# Tuning a minibinder against a Paenibacillus DUF4878 protein

The starting design was an 80-residue helical minibinder that sat against a DUF4878 domain-containing protein from Paenibacillus montaniterrae, mainly through its first and fourth helices.

Target sequence: MGLALLKMRHSMHRKPREGKLDWDNIEAAGVEDELVETIISLFKTVEANDYEAHSAFMYDPSTADLSLIGPYILAVTKLEADQSRLSAVIDEYSLSEISTDVEIVKITMLTSSTDGESSSSFDFVFIKTDGQWKLYKIQ

Starting design: SFIERVLNTFNSEEFRNLAEEFFEELRRAEESGDGSPESLKEIARRFKERLRELAKEAPPNLSFDKFVMQILIDEVLNLQ

Folding the sequences together gives this model.
């Protein structure tokens, strides 16, 4: 196995980042409290590099996985409910067949790259199954 | 496998195919003895250009796919 592929295969097993994620200034807009608590708990598993605990928040770990970007997340700054795309996303993935509740949360984070720090936002699609919020997909 | 997990996170078949081709070119270069850091970086530079072209046409709901592909390319560009 070559060096590049080996590095990629093992990069998600890095030690926890020296700095913790910033939790003091998270702004939440239109997201119910239970889902906010779920999102915070999910990102704490990313902060801890705890893949097993992280997987428990995924509806299907093979289709949604924060471990790929986790080392590059410096802070989570905003959670915003997005109603505008909800019907389209439900139809795209046939989510009414597997869940009674679907929410899209735009999560804004400070991310790092080789070129410095930037603000990045991704749409997190959550579905409720068996009374628990699970991450279905990240867009 | 790690590669399969990465490929399954993509929302777009086009981004998934680009990543799959990237992994295959890296694998072939390393297996054929052309796996020097400089050679792998040249592959990554070509795929950075392909990503730039693909991203021009991408709808806004594919920002995660773009970010993941950028990470994969950058990991190779940073080889020592």
């Amino acid at each position: 196995m070559g060096l590049a592929l080996l590095k990629m295969r093992h990069s998600m097993h890095r030690k926890p980042r020296e700095g913790k994620l910033d939790w003091d200034n998270i702004e939440a807009a239109g997201v119910e409290d239970e889902l906010v608590e779920t999102i915070i708990s999910l990102f704490k598993t990313v902060e801890a590099n705890d893949y097993e605990a992280h997987s428990a928040f995924m509806y299907d770990p093979s289709t949604a996985d924060l471990s790929l970007i986790g080392p590059y997340i410096l802070a989570v700054t905003k959670l915003e409910a997005d109603q505008s795309r909800l019907s389209a996303v439900i139809d795209e993935y046939s989510l009414s067949e597997i869940s009674t509740d679907v929410e899209i949360v735009k999560i804004t984070m400070l991310t790092s790259s080789t070129d410095g720090e930037s603000s990045s936002s991704f749409d997190f699609v959550f579905i409720k199954t068996d009374g628990q919020w699970k991450l279905y997909k990240i867009q | 496998s790690f590669i399969e997990r990465v490929l399954n996170t993509f929302n777009s078949e086009e981004f998934r195919n680009l990543a799959e081709e990237f992994f295959e070119e890296l694998r072939r270069a390393e297996e054929s003895g052309d796996g020097s850091p400089e050679s792998l970086k040249e592959i990554a530079r070509r795929f950075k250009e392909r990503l730039r072209e693909l991203a021009k046409e991408a709808p806004p709901n594919l920002s995660f796919d773009k970010f993941v592909m950028q990470i994969l390319i950058d990991e190779v560009l940073n080889l020592q």

On binder helix 1, Phe2, Val6 and Thr9 gathered around target Leu68, while Arg5 formed a salt bridge with target Asp65. On helix 4, Phe64, Phe67 and Ile71 covered a hydrophobic surface that included target Ile69, Tyr72 and Phe122. From helix 2, Glu30 hydrogen-bonded to the backbone near the target's N-terminus.

All structures and binding effects here were computed rather than measured, and may be mistaken. Each candidate was made from the best design so far and compared with it.

## 1. Leu72 to Asn and Glu75 to Ser

In the prediction, Leu72 to Asn with Glu75 to Ser appeared to compromise binding severely. On helix 4, Leu72 had grazed target Met8, while Glu75 had rested against it and hydrogen-bonded to target Tyr72. The candidate could not be placed reliably, so its contacts were unknown, and neither mutation could be blamed alone.

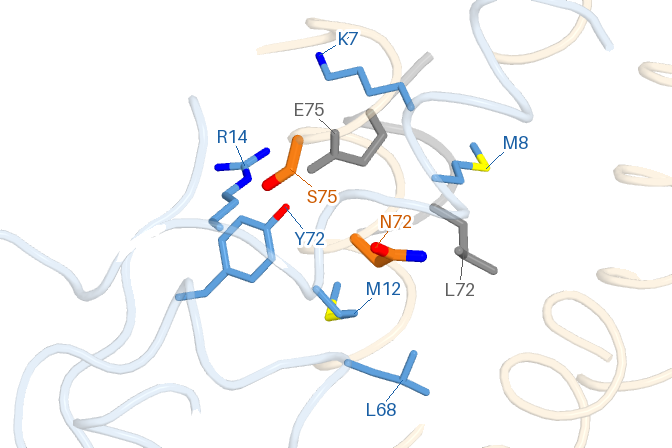
Leu72 to Asn and Glu75 to Ser are overlaid on the earlier pose near target Met8 and Tyr72, with old side chains gray, new ones orange and target residues blue. Here and below, any dashes link polar atoms that lie close in one sampled model; the text follows the consensus of the predictions, so the two can differ.

## 2. Phe2 to Val and Phe67 to Val

Judged against the best design so far, Phe2 to Val with Phe67 to Val conferred greatly diminished predicted binding. Phe2 had lain against target Met8, Arg9 and Leu68, and Phe67 against target Ile69, Thr111 and Phe122. No dependable binding mode emerged. Valine is hydrophobic but small, and may have left gaps at either site.

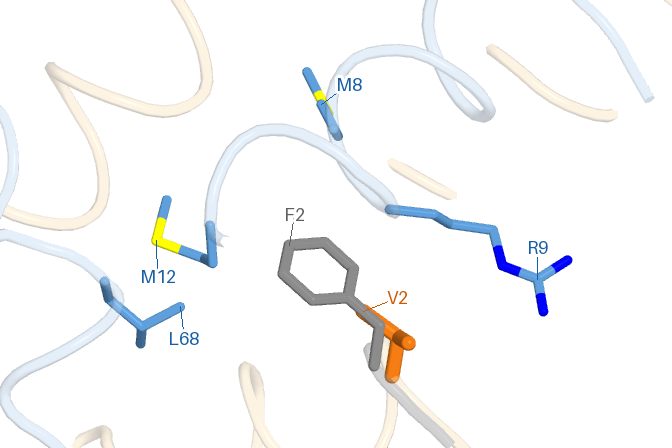
Phe2 to Val is overlaid on the earlier pose beside target Met8, Arg9 and Leu68.

## 3. Phe2 to Leu and Thr9 to Glu

The model suggested that Phe2 to Leu with Thr9 to Glu left affinity far lower than before. Both original residues had touched target Leu68, and the mutant's placement was uncertain. Losing the aromatic ring or bringing a negative charge to that leucine could each have been costly.

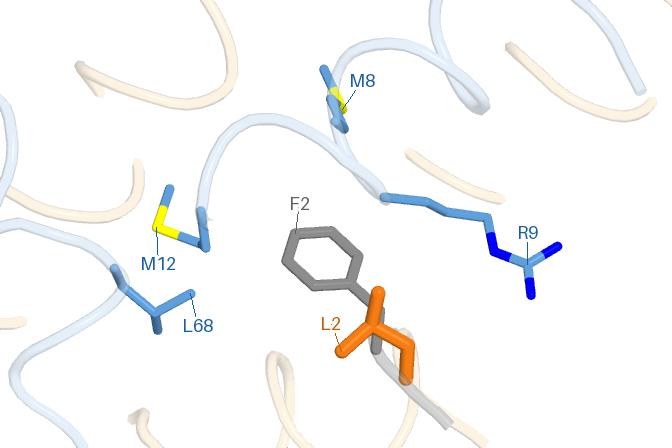
Phe2 to Leu is superimposed on the earlier pose near target Met8, Met12 and Leu68.

## 4. Arg5 to His and Asn11 to Phe

For the candidate with Arg5 to His and Asn11 to Phe, predicted affinity fell sharply. Arg5 had bonded to target Asp65 and Ser67, and the loop residue Asn11 to target Tyr93 and the Ile138 backbone. No trustworthy pose remained. A shorter, mostly neutral histidine and a nonpolar phenylalanine were probably poor substitutes, though their effects were not separated.

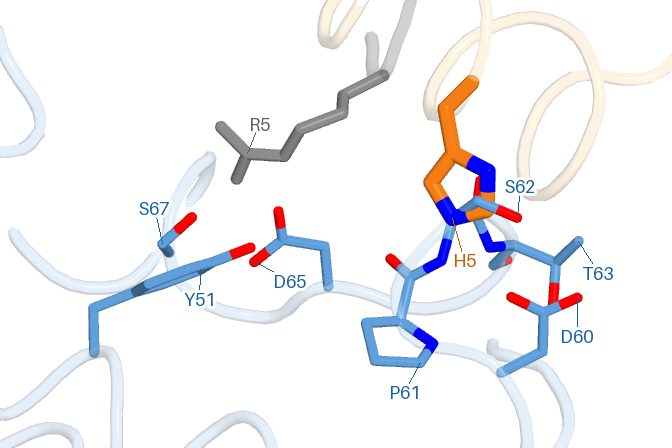
Arg5 to His is overlaid on the earlier pose near target Tyr51, Asp65 and Ser67.

## 5. Leu72 to Asp

As modelled, Leu72 to Asp appeared to weaken binding drastically. Leucine had only brushed target Met8, yet this single mutation left the binder without a convincing placement. So light a contact hardly explained the loss. Leucine may have supported the binder's own packing, where a charged residue that forms helices poorly would be disruptive.

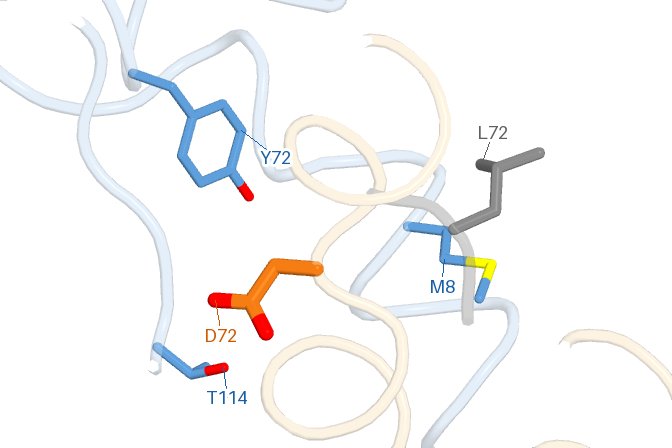
Leu72 to Asp is superimposed on the earlier pose with target Met8, Tyr72 and Thr114.

## 6. Leu72 to Glu

Compared with the best design so far, Leu72 to Glu conferred much poorer predicted binding. The binder adopted a different pose, with Glu72 against target Phe122 instead of near Met8. Glutamate suits helices better than aspartate does, so the shared loss pointed to a need for hydrophobic character here, consistent with the asparagine in candidate 1.

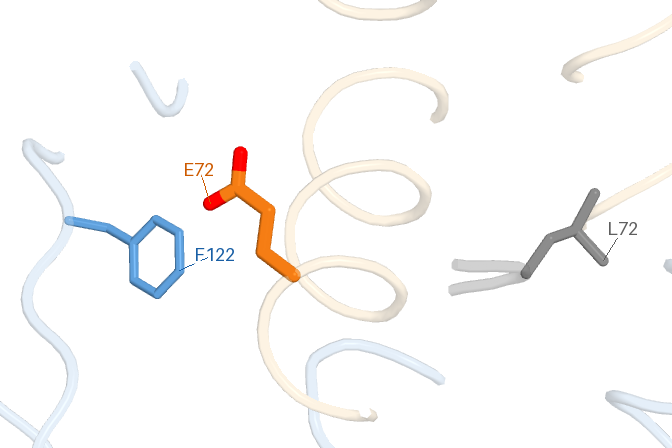
Leu72 to Glu appears beside target Phe122, with the old binder laid onto the new pose.

## 7. Glu30 to Gln and Phe67 to Glu

Modelling indicated that Glu30 to Gln with Phe67 to Glu left affinity much lower. Glu30 had bonded to the backbone of target Leu3 and Ala4, while Phe67 had covered target Ile69 and Phe122. The new contacts could not be assigned. A carboxylate on that hydrophobic surface was a plausible cause, although neutralizing Glu30 may also have mattered.

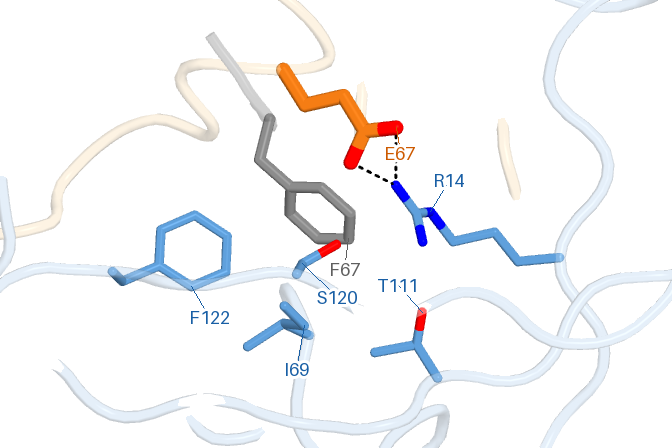
Phe67 to Glu is shown with target Ile69, Thr111 and Phe122.

## 8. Phe22 to Tyr and Leu26 to His

With Phe22 to Tyr and Leu26 to His, computed affinity dropped steeply. On helix 2, Phe22 had made no lasting contact with the target, and Leu26 had only skimmed target Leu5. The candidate found no reliable pose. The contacts offered little explanation, but added polarity might have disturbed packing between the binder's helices.

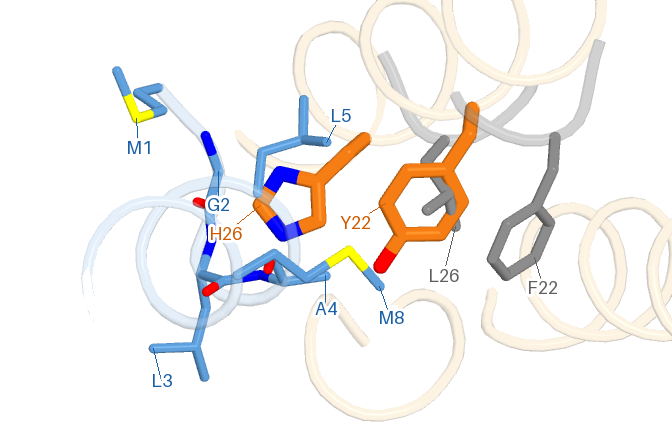
Phe22 to Tyr and Leu26 to His are overlaid on the earlier pose near target Leu5 and Met8.

## 9. Phe23 to Met and Leu26 to Arg

In the prediction, Phe23 to Met with Leu26 to Arg appeared to damage binding badly. Both original residues had lightly touched target Leu5, and Phe23 also Met8, but neither replacement held a steady contact. The binder shifted, losing hydrogen bonds to target Lys137 and Tyr93 and the contact between its Ser63 and target Phe122. This part of helix 2 may therefore have helped position the wider interface.

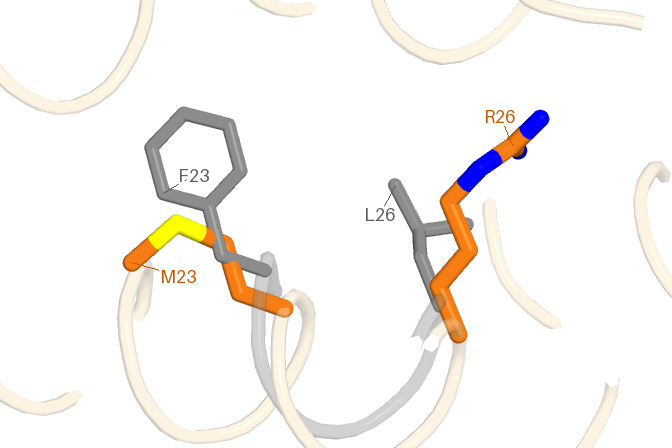
Phe23 to Met and Leu26 to Arg are shown with the old binder laid onto the new pose.

## 10. Glu30 to Arg and Glu75 to Leu

Against the best design so far, still the starting sequence, Glu30 to Arg with Glu75 to Leu conferred far weaker predicted binding. The glutamates had bonded to the target's N-terminal backbone and Tyr72, respectively, and the mutant's pose was unresolved. Backbone amides at the start of a helix favor acidic partners, so arginine may have been a poor match, but it was not tested alone.

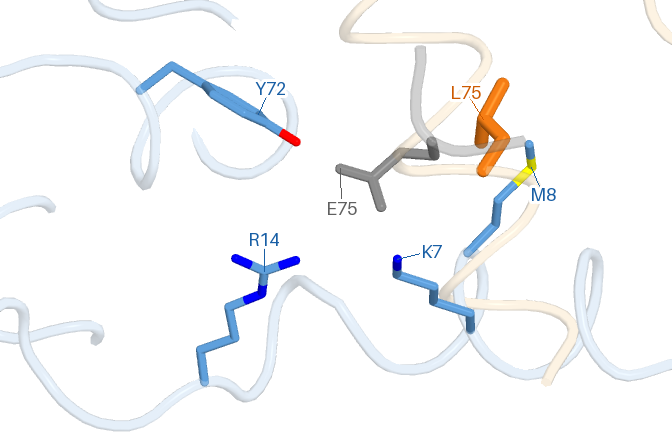
Glu75 to Leu is superimposed on the earlier pose near target Met8 and Tyr72.

## 11. Asn8 to Arg

The model suggested that Asn8 to Arg left affinity higher than before, and the mutation was carried forward. On helix 1, the backbone of Asn8 had hydrogen-bonded to target Lys137, whereas Arg8 only grazed target Ser62 and Lys137. Elsewhere, binder Lys48 gained a salt bridge to target Asp115, and binder Asp74 gained hydrogen bonds to target Thr114, while binder Asn11 lost its bond to target Tyr93. The benefit thus seemed indirect.

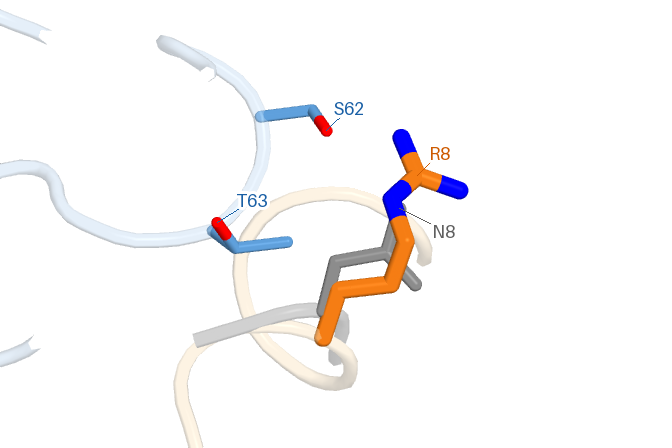
Asn8 to Arg is shown beside target Ser62 and Thr63.

## 12. Ile71 to Thr and Glu75 to Ile

For Ile71 to Thr with Glu75 to Ile, predicted affinity stayed about level with the Arg8 design, and neither was kept. Thr71 retained contact with target Ile69 and Tyr72 and added Leu68. Ile75 leaned on target Tyr72, giving up glutamate's hydrogen bonds to Ser11 and Tyr72 and its contact with Met8. Binder Asn11 also slipped off target Lys137. Glu75 therefore looked replaceable, casting suspicion on its partner mutations in candidates 1 and 10.

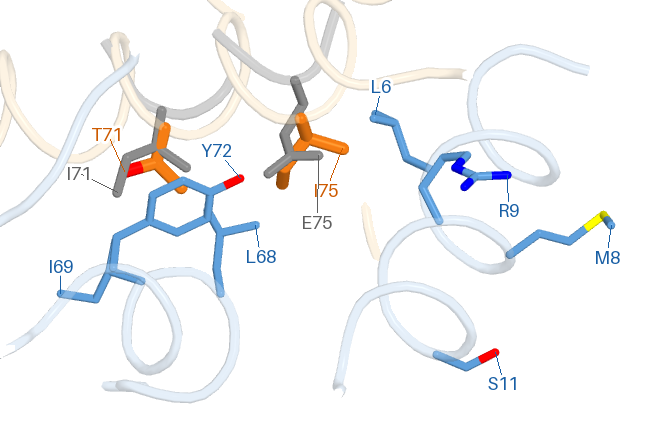
Ile71 to Thr and Glu75 to Ile appear with target Met8, Leu68, Ile69 and Tyr72.

## 13. Arg8 to Phe

As modelled, Arg8 to Phe appeared to be neutral, so arginine stayed. In place of arginine's glancing contacts, Phe8 restored the backbone hydrogen bond to target Lys137. Similar results from such different side chains suggested that the earlier gain did not require a positive charge.

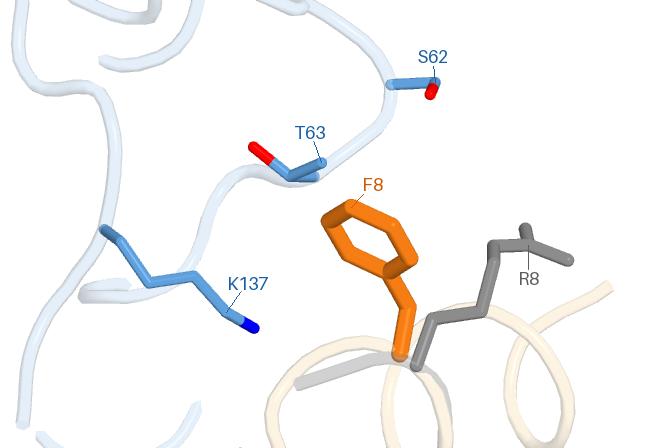
Arg8 to Phe is shown with target Ser62, Thr63 and Lys137.

## 14. Val76 to Gln

Relative to the best design so far, Val76 to Gln conferred greatly reduced predicted binding. Valine had made only faint contact with target Met8, and the mutant could not be positioned with confidence. Like Leu72 one turn earlier on helix 4, Val76 may have supplied hydrophobic packing that its target contacts did not reveal.

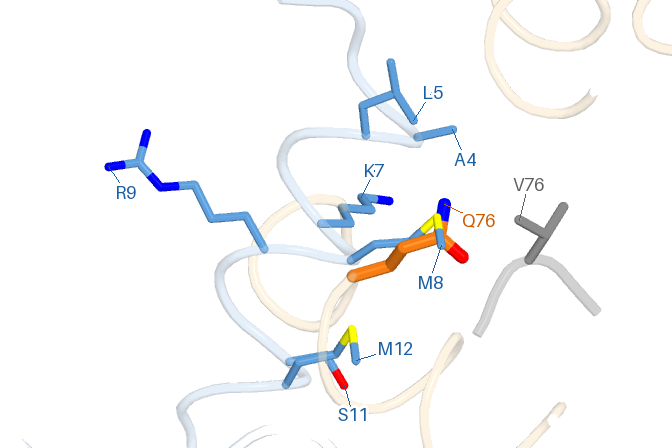
Val76 to Gln is overlaid on the earlier pose near target Leu5, Met8 and Met12.

## 15. Arg8 to Gln and Asp74 to Thr

Modelling indicated that Arg8 to Gln with Asp74 to Thr left affinity about where it was, and neither was adopted. Gln8 regained the backbone bond to target Lys137. Thr74 traded aspartate's hydrogen bonds with target Thr114 for contact with target Arg14 and Tyr72. Either those bonds contributed little or the new contacts compensated.

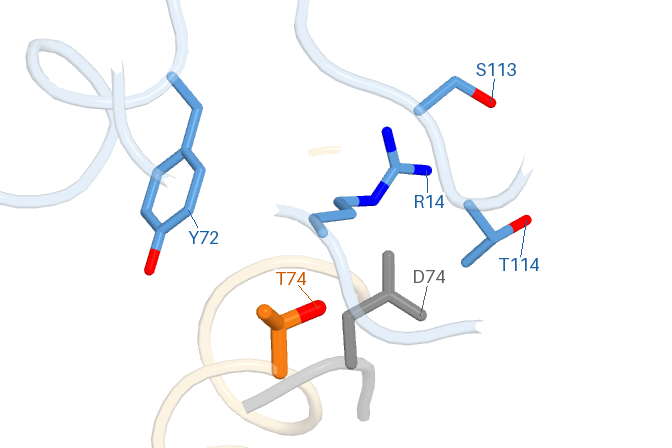
Asp74 to Thr appears among target Arg14, Tyr72 and Thr114.

## 16. Thr9 to His and Phe64 to Tyr

With Thr9 to His and Phe64 to Tyr, predicted affinity rose, and both were carried forward alongside Arg8. His9 kept threonine's contact with target Leu68 and also reached Asp65, a plausible partner for its polar ring. Tyr64 met the same target residues as phenylalanine had: Ile69, Phe122, Ile138 and Gln139. Binder Asn11 lost its contact with target Lys137. Neither mutation was tested alone, so the credit belonged to the pair.

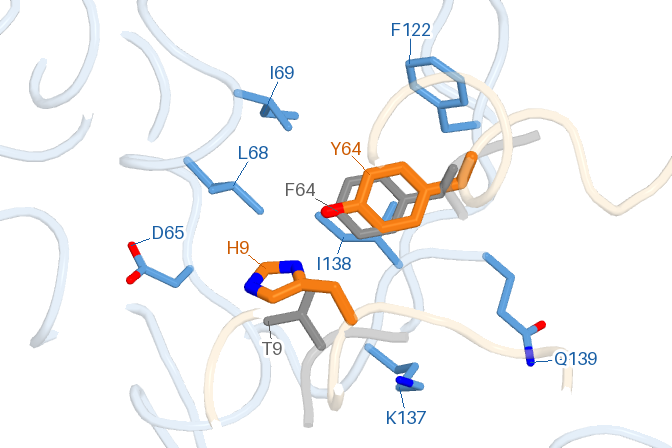
Thr9 to His and Phe64 to Tyr are shown with target Asp65, Leu68, Ile69 and Phe122.

## 17. Leu77 to Phe

In the prediction, Leu77 to Phe appeared to make little difference to binding, and it was not kept. On helix 4, leucine had brushed target Thr114, whereas phenylalanine rested against target His13. This position may have been too peripheral for extra bulk to help.

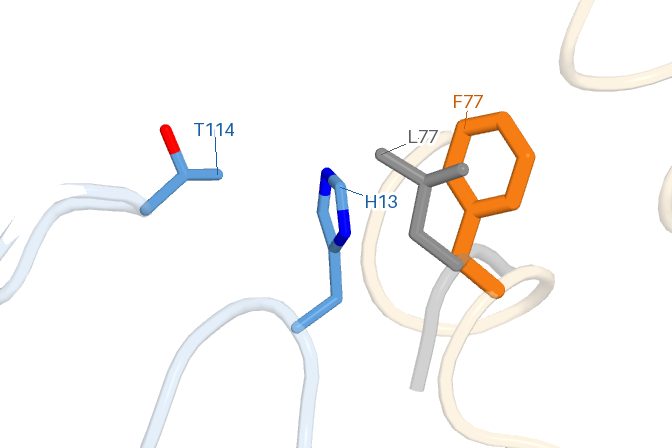
Leu77 to Phe is shown with target His13 and Thr114.

## The final design and what the target wants

Candidate 16 was the best overall, with better predicted binding than the starting design and a confidently modelled interface. It carried Asn8 to Arg, Thr9 to His and Phe64 to Tyr.

Final design: SFIERVLRHFNSEEFRNLAEEFFEELRRAEESGDGSPESLKEIARRFKERLRELAKEAPPNLSYDKFVMQILIDEVLNLQ

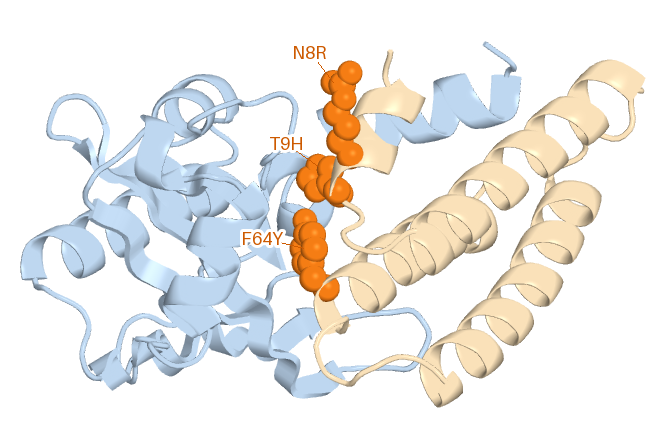
The final complex shows the target in pale blue and the binder in pale orange, with the side chains of binder Arg8, His9 and Tyr64 as orange spheres.

The predictions favored a hydrophobic center: aromatic rings at binder positions 64 and 67 over target Ile69 and Phe122, and Phe2 against target Met8, Arg9 and Met12. Around it, the favored design placed Arg5 and His9 by target Asp65, Asn11 at the target Ile138 backbone, acidic Glu30 at the target's N-terminal helix, and Lys48 opposite target Asp115. These preferences rested on contacts and paired mutations, so their individual weights remained uncertain.

Binder position 8 did about equally well with arginine or phenylalanine, and positions 71, 74, 75 and 77 each accepted a substitution in at least one candidate without predicted gain.

The predictions disfavored polar or charged replacements for binder Leu72 and Val76, and paired mutations that removed the ring of Phe2 or Phe67, replaced Arg5 and Asn11, altered Glu30, or disturbed Phe22, Phe23 and Leu26. They favored keeping the binder hydrophobic around target Leu5 and Met8, even where its side chains scarcely reached the target.